# Mutating a minibinder against a bacterial universal stress protein

The target is a bacterial universal stress protein: MYSKILVPLDGSTRAETILPHALSLATKYQAKLLLLQVVEPVVAMVTPYDMVPYVDNEAAERQLQEARSYLASKEGEVRGQGINVKTIVESGPVVTAILDVAEREKADLIAMASHGRTGLSRVFYGSVAAGILHKADRPLLLIRASD

The starting design is a 67-residue minibinder: SEEEREKVEKKIIKAMKEFLKTGEVEIENKKGNKFLMKLKPKSDDPEERKRNKEKALKVIKEILENQ

The predicted pose of the binder on its target:
Amino acid sequence: MYSKILVPLDGSTRAETILPHALSLATKYQAKLLLLQVVEPVVAMVTPYDMVPYVDNEAAERQLQEARSYLASKEGEVRGQGINVKTIVESGPVVTAILDVAEREKADLIAMASHGRTGLSRVFYGSVAAGILHKADRPLLLIRASD
Amino acid sequence: SEEEREKVEKKIIKAMKEFLKTGEVEIENKKGNKFLMKLKPKSDDPEERKRNKEKALKVIKEILENQ
């Protein structure tokens, strides 16, 4: 029986295609949804004359605030359907962050779209989905987002 | 209908067999959405591996029955 379903999202409609199905599963099993957005570290702008990377703290904070706001909106939608939900914003490499959160939160299913923001990739799966497919040690449900 | 129910049951059994054989299966729900269910056996705990398999089979059934 599932108790926690991890749902990685990135703000795109493509990534959100998993949501109706994750909601249906959560309803059937009375499971909690964990809505996760991973924000990547803000990389310093590189100019021809600036070879030293730096962190733009204002951009990083704005990015985190946007992720929190996005997930709060989705949380409200999920709670409106009577589903137990938690939102999580993580920073770091996306595949590692998803797997670390799944382990930390004891998620027993990862449910996500096969493509998200990077759907311009020529592979059958976006780079995140491919990384999760290779490394995940728990059930993984992918929906084909391009249909 | 009873015929439709039998067709769905056959689909479920076929999908479960393929999943148990290869650790993955592609399935399509009634609305035409296509899914991949995958589980790689990485856990050293035999009971956790068994539980994960059983959970994956339940999701396959749910996708084919009700979604």

All structures and outcomes here are model predictions, and none has been checked by experiment.

1. M37→F is predicted to be severely damaging relative to the starting design, our initial incumbent. M37 sits on the binder's second strand and rests against target L141. With phenylalanine there, the model cannot place the binder reliably. Both side chains are hydrophobic, so the likely problem is shape: a rigid ring may not fit where a flexible methionine does.

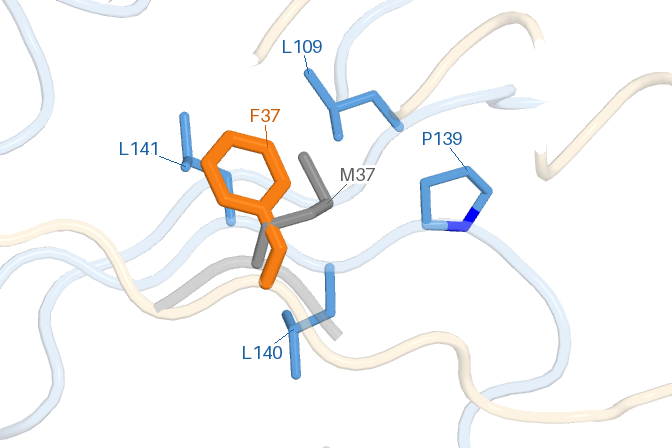
M37→F laid onto the incumbent's pose near target L109, P139 and L141, with the old side chain gray, the new one orange and target residues blue. In every panel, a dashed line is a polar contact in that particular model; only those that persist from model to model count as bonds in the text.

2. N29→H comes out far behind in the prediction. N29, on the binder's first strand, only grazes target H21, and the histidine variant has no well-defined binding mode. So marginal a contact does not explain so large a loss.

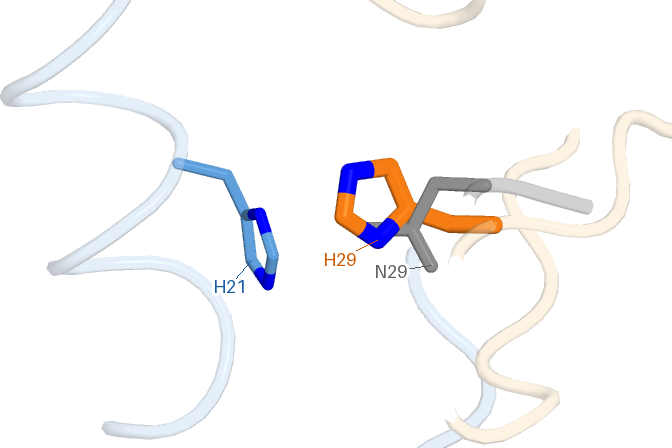
N29→H on the incumbent's pose, beside target H21.

3. With K42→L, computed binding goes down sharply. K42 lies in the loop after the binder's second strand, where it hydrogen-bonds to the backbone of target K135 and leans on D137. The variant yields no dependable complex. Leucine's side chain cannot donate a hydrogen bond, and it is probably a poorer neighbor than lysine for an aspartate.

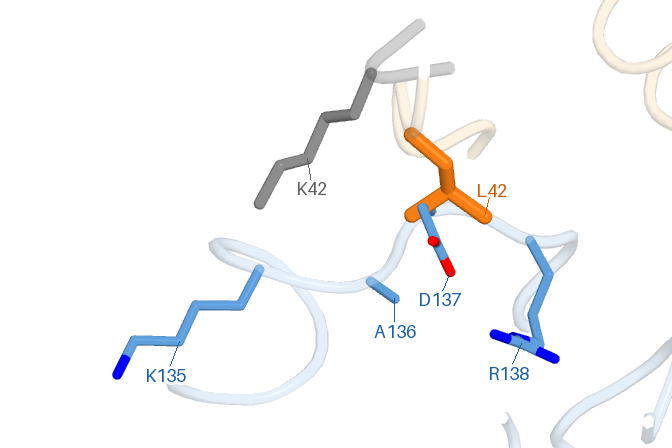
K42→L overlaid on the incumbent, with the target loop from K135 to R138.

4. K42→W + A56→D is computed to be strongly unfavorable. In the incumbent, K42 reaches target K135 and D137, while A56, on the binder's second helix, sits against target P139. The variant's placement is uncertain. Tryptophan removes the lysine's amino group, and aspartate brings a charge to a small nonpolar contact. Either could be responsible, and this variant cannot separate them.

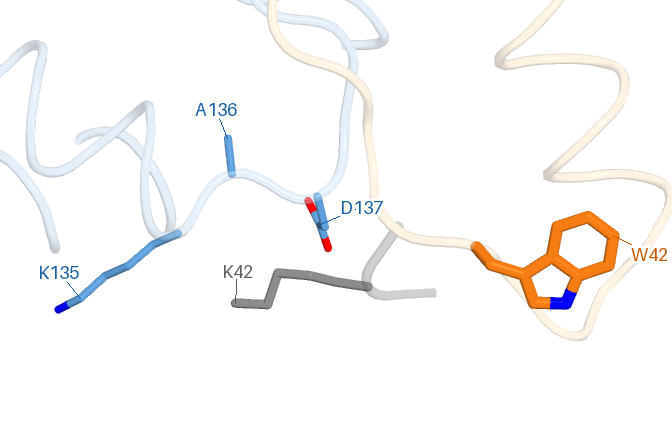
K42→W on the incumbent's pose, near target K135, A136 and D137.

5. F35→Y falls far behind the incumbent in the prediction. From the binder's second strand, F35 nestles among target H21, L141 and I143, bridging a helix and a strand. Tyrosine adds only a hydroxyl, yet the model no longer settles on a complex. I suspect this largely nonpolar site lacks either the room or a hydrogen-bonding partner for it.

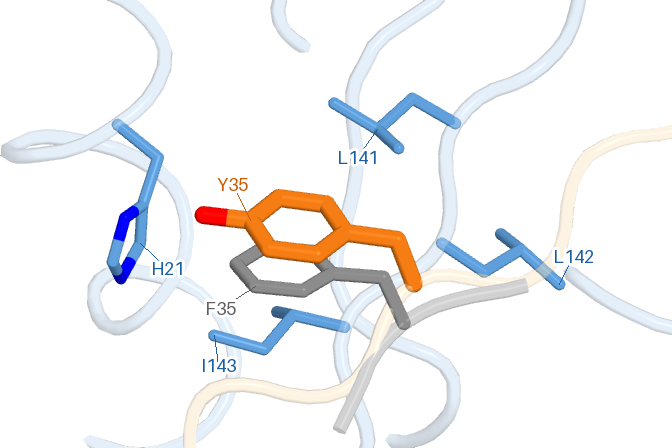
F35→Y superimposed on the incumbent, among target H21, L141 and I143.

6. E26→D is predicted to be highly damaging. E26 belongs to the binder's first strand and makes only glancing contact with target Y125. Aspartate keeps the charge on a shorter side chain, but no reliable docking remains. The contacts offer little explanation, though aspartate's lower preference for strands could matter to the binder's own fold.

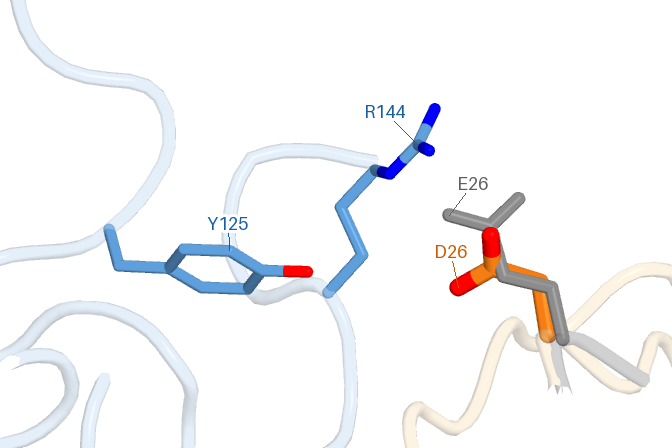
E26→D on the incumbent's pose, with target Y125 and R144.

7. M37→L sends computed binding steeply down. The incumbent's methionine lies against target L141, whereas the leucine variant cannot be positioned with confidence. Leucine is hydrophobic and close to methionine in size, so bulk alone cannot account for both this result and the phenylalanine one. The site may need a flexible, unbranched chain.

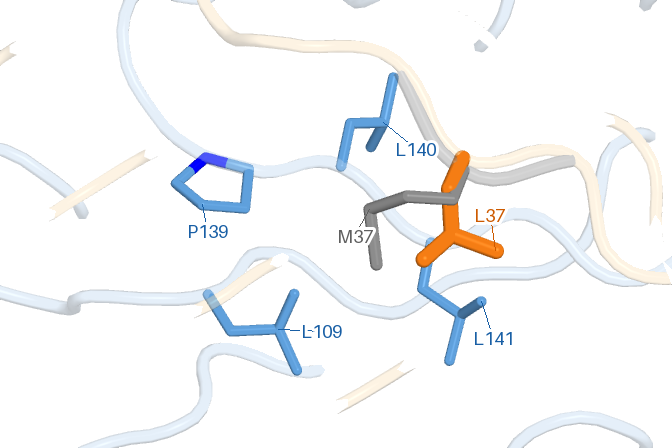
M37→L overlaid on the incumbent, near target L109, P139 and L141.

8. K38→R is predicted to be advantageous, and this variant becomes the incumbent. K38, on the binder's second strand, pairs its backbone with target L140 and lays its side chain against L133. Arginine keeps both interactions and adds a hydrogen bond to the L133 backbone. Its longer reach and guanidinium group plausibly suit a carbonyl near the end of a target helix. The gain comes even though binder E62 loses its salt bridge to target K28 and its contact with Y29.

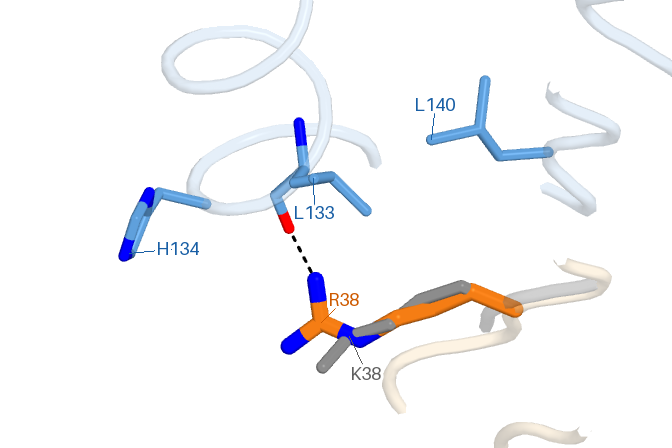
K38→R with target L133, H134 and L140.

9. V59→N is computed to be very unfavorable against the new incumbent. V59 projects from the binder's second helix onto target L25 and L141, and with asparagine the model finds no convincing arrangement. A polar amide between leucines would probably give up its water without gaining hydrogen bonds in return.

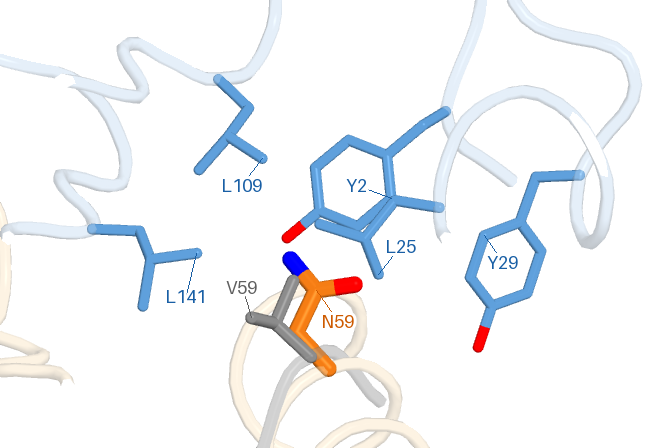
V59→N on the incumbent's pose, with target L25, Y29, L109 and L141.

10. For V59→G + E62→R, computed binding drops a long way. Both positions are on the binder's second helix, V59 touching target L25 and L141, and E62 touching L25 and K28. The variant gives no trustworthy structure to inspect. Glycine removes a hydrophobic side chain and tends to loosen helices, while arginine brings positive charge toward K28, but their shares of the loss are unknown.

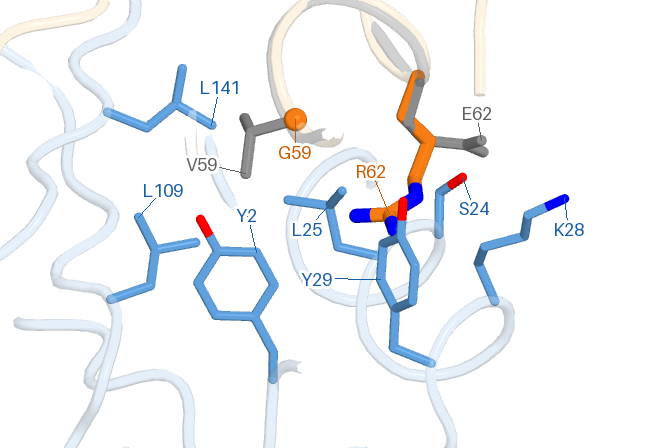
V59→G + E62→R laid onto the incumbent, near target L25, K28, Y29 and L141.

11. N52→R comes out ahead in the prediction and is carried forward with R38. N52, on the binder's second helix, contacts only target P139. Arginine extends along D137, R138 and P139, forming a salt bridge with D137 and a hydrogen bond to its backbone. It also approaches the like charge of target R138, a cost that the new interactions apparently outweigh.

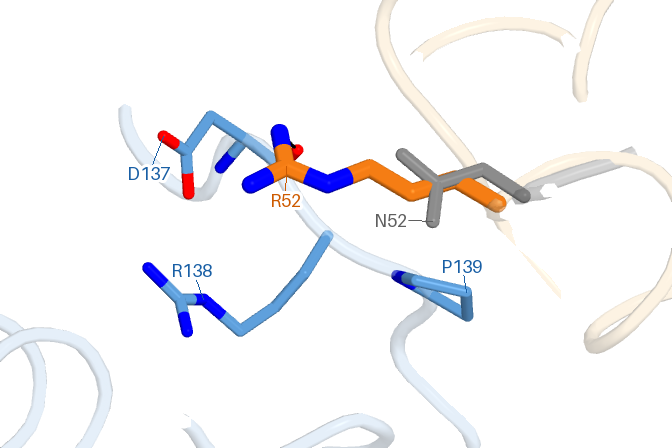
N52→R beside target D137, R138 and P139.

12. M16→L + M37→P is predicted to be very damaging. M16, in the binder's first helix, has no persistent target contact, while M37 meets target L141. No clear binding mode survives. Proline is the natural suspect, since it lacks a backbone NH and would distort the strand that pairs with the target, but an effect of M16→L on the fold cannot be excluded.

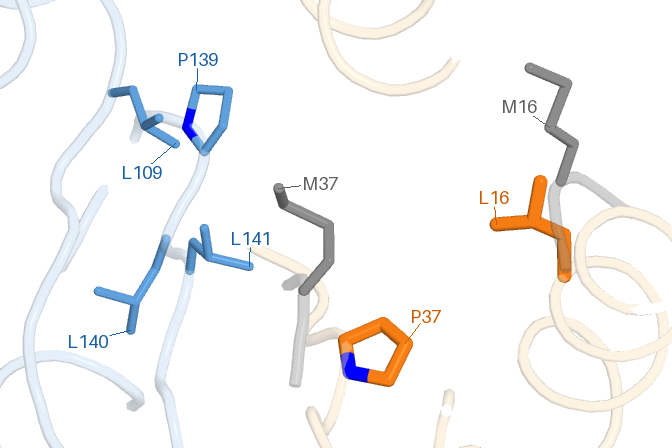
M16→L + M37→P on the incumbent's pose, with target L109, P139 and L141.

13. M37→R is computed to be strongly unfavorable. The methionine's contact with target L141 gives way to a complex the model cannot resolve. Arginine is long and flexible, but it ends in a bulky charged group. Taken with the earlier substitutions, this suggests that the position needs a side chain that is both slender and nonpolar.

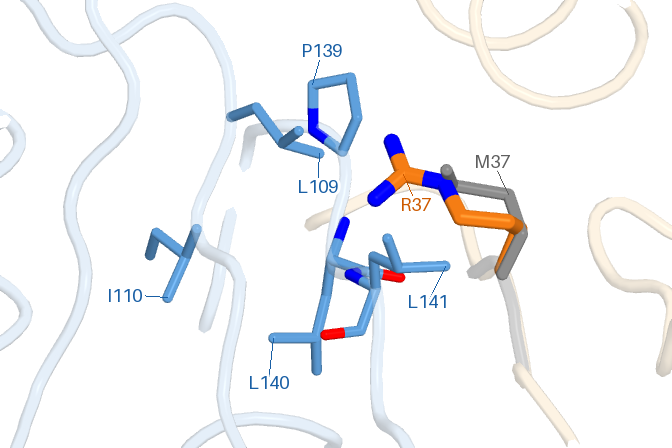
M37→R superimposed on the incumbent, near target L109, I110, P139 and L141.

14. With L36→K, the design comes out far behind in the prediction. L36, on the binder's second strand, shares backbone hydrogen bonding with target L142 and also rests against it. Lysine could in principle keep the backbone pairing, yet the variant does not dock reliably. The leucine's hydrophobic surface may help hold the paired strands together.

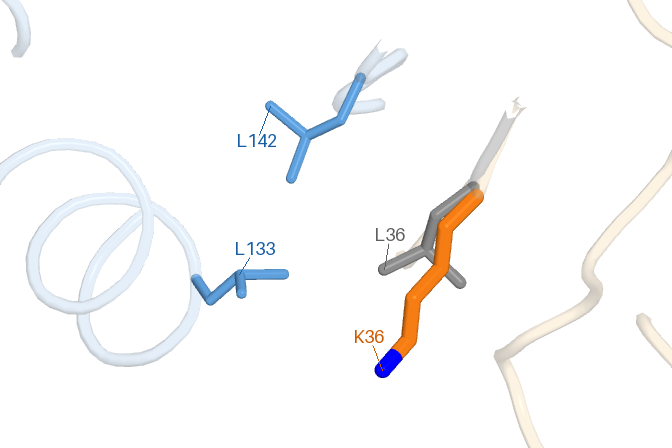
L36→K on the incumbent's pose, with target L133 and L142.

15. N66→D takes computed binding down by a wide margin. N66 lies in the binder's C-terminal tail and has no lasting contact with the target. Aspartate adds a negative charge with little change in shape, and the binder's placement becomes uncertain. The contacts do not tell us why.

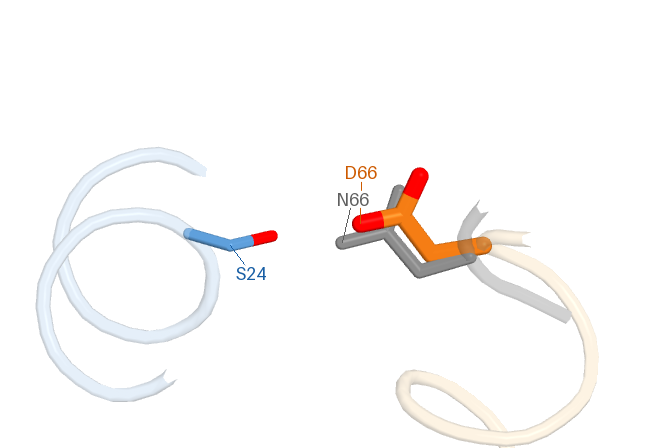
N66→D overlaid on the incumbent, with target S24.

16. K40→R + E62→H is computed to be favorable, and both mutations join the incumbent. In the binder's loop, K40 hydrogen-bonds to the backbone of target H134, whereas R40 merely brushes A136 and D137. On the second helix, H62 keeps the glutamate's contacts with target L25 and K28 and also reaches S24, to which it hydrogen-bonds. Elsewhere, binder K34 gains contact with target R144. The structure makes histidine the more appealing explanation, but neither mutation is tried alone, so the credit belongs to the pair.

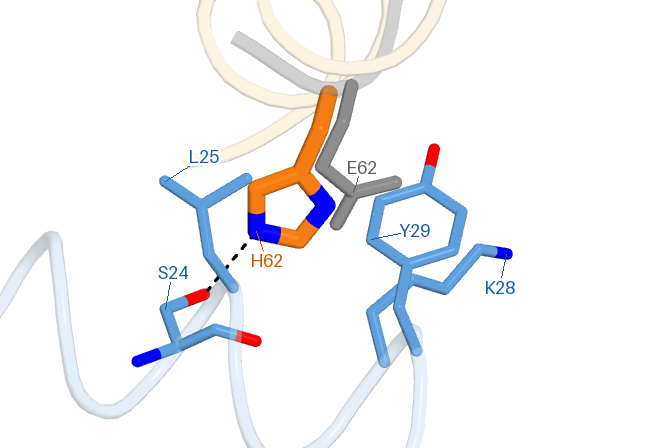
E62→H with target S24, L25, K28 and Y29.

17. L39→Y is predicted to be tolerated, finishing about level with the incumbent, which stays in place. L39, just past the binder's second strand, lies against target R138 and P139, and tyrosine extends that contact to D137. Meanwhile the salt bridges from binder R51 to target D108 and from binder R52 to target D137 disappear. The gain and the losses may roughly cancel.

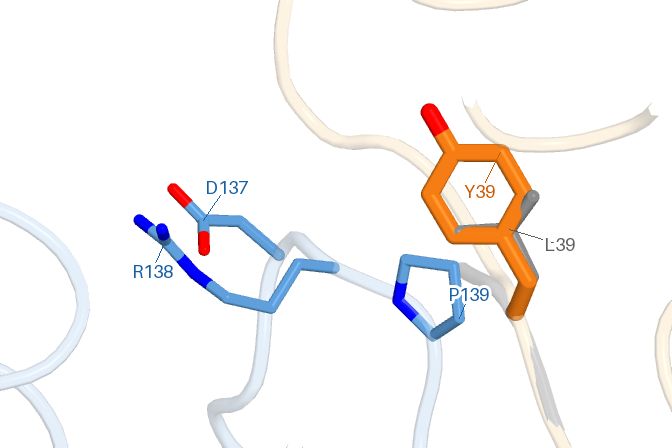
L39→Y beside target D137, R138 and P139.

18. F35→G is predicted to be severely damaging. Glycine removes the ring that spans target H21, L141 and I143, and the model is left without a credible complex. Lost hydrophobic contact and a floppier strand are both likely contributors. Since tyrosine also fares badly, the site seems closely matched to phenylalanine.

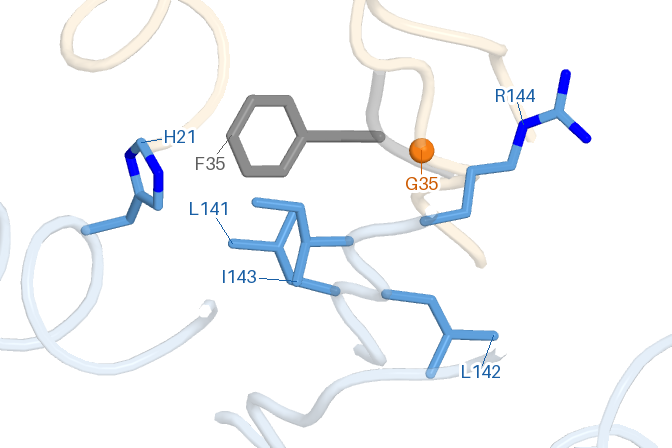
F35→G on the incumbent's pose, among target H21, L141 and I143.

The best design overall is variant 16, which carries K38→R + K40→R + N52→R + E62→H. It comes out far ahead of the starting design in the prediction, with a confidently modelled interface.

Its sequence is: SEEEREKVEKKIIKAMKEFLKTGEVEIENKKGNKFLMRLRPKSDDPEERKRRKEKALKVIKHILENQ

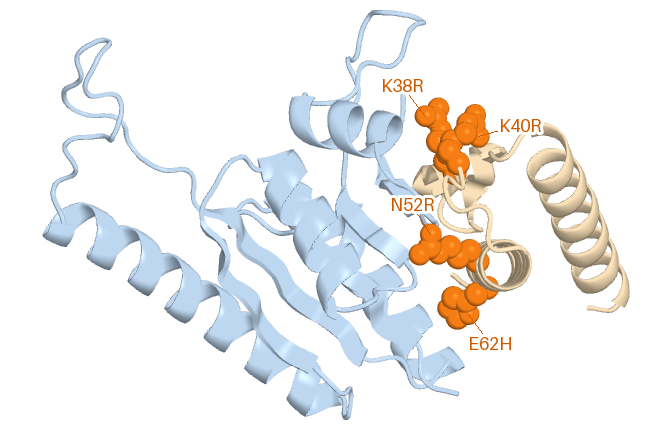
The whole final complex, with the target pale blue, the binder pale orange and the side chains that differ from the start as orange spheres.

Against this target, the predictions favor a binder strand that pairs with the target strand from L140 to R144, through the backbones of binder K34, L36 and R38. Closely fitted nonpolar side chains accompany that pairing: phenylalanine at 35 for target H21, L141 and I143, leucine at 36 for L142, and methionine at 37 for L141. The binder's second helix extends this surface, with valine at 59 against target L25 and L141 and alanine at 56 against P139.

Around that core, the predictions favor long, basic side chains that can reach the target's backbone and its aspartates. Arginine at binder position 38 serves the backbone of target L133, lysine at 42 that of K135, and arginine at 52 both the backbone and the charge of D137. Binder R51 and K55 form salt bridges with target D108, although neither position is varied. Histidine at 62 fits beside target S24, L25 and K28, with the caveat that its benefit is seen only together with R40. Position 39 accepts either leucine or tyrosine.

The changes to avoid, on these predictions, are polar or charged side chains at binder positions 36, 37 and 59, a ring or branch at 37, a hydroxyl or a missing ring at 35, and a hydrophobic replacement for K42. Proline and glycine look risky in the pairing strand and the contacting helix. Even E26→D, N29→H and N66→D, at positions with little or no target contact, carry large predicted penalties, so a peripheral position should not be assumed free to change.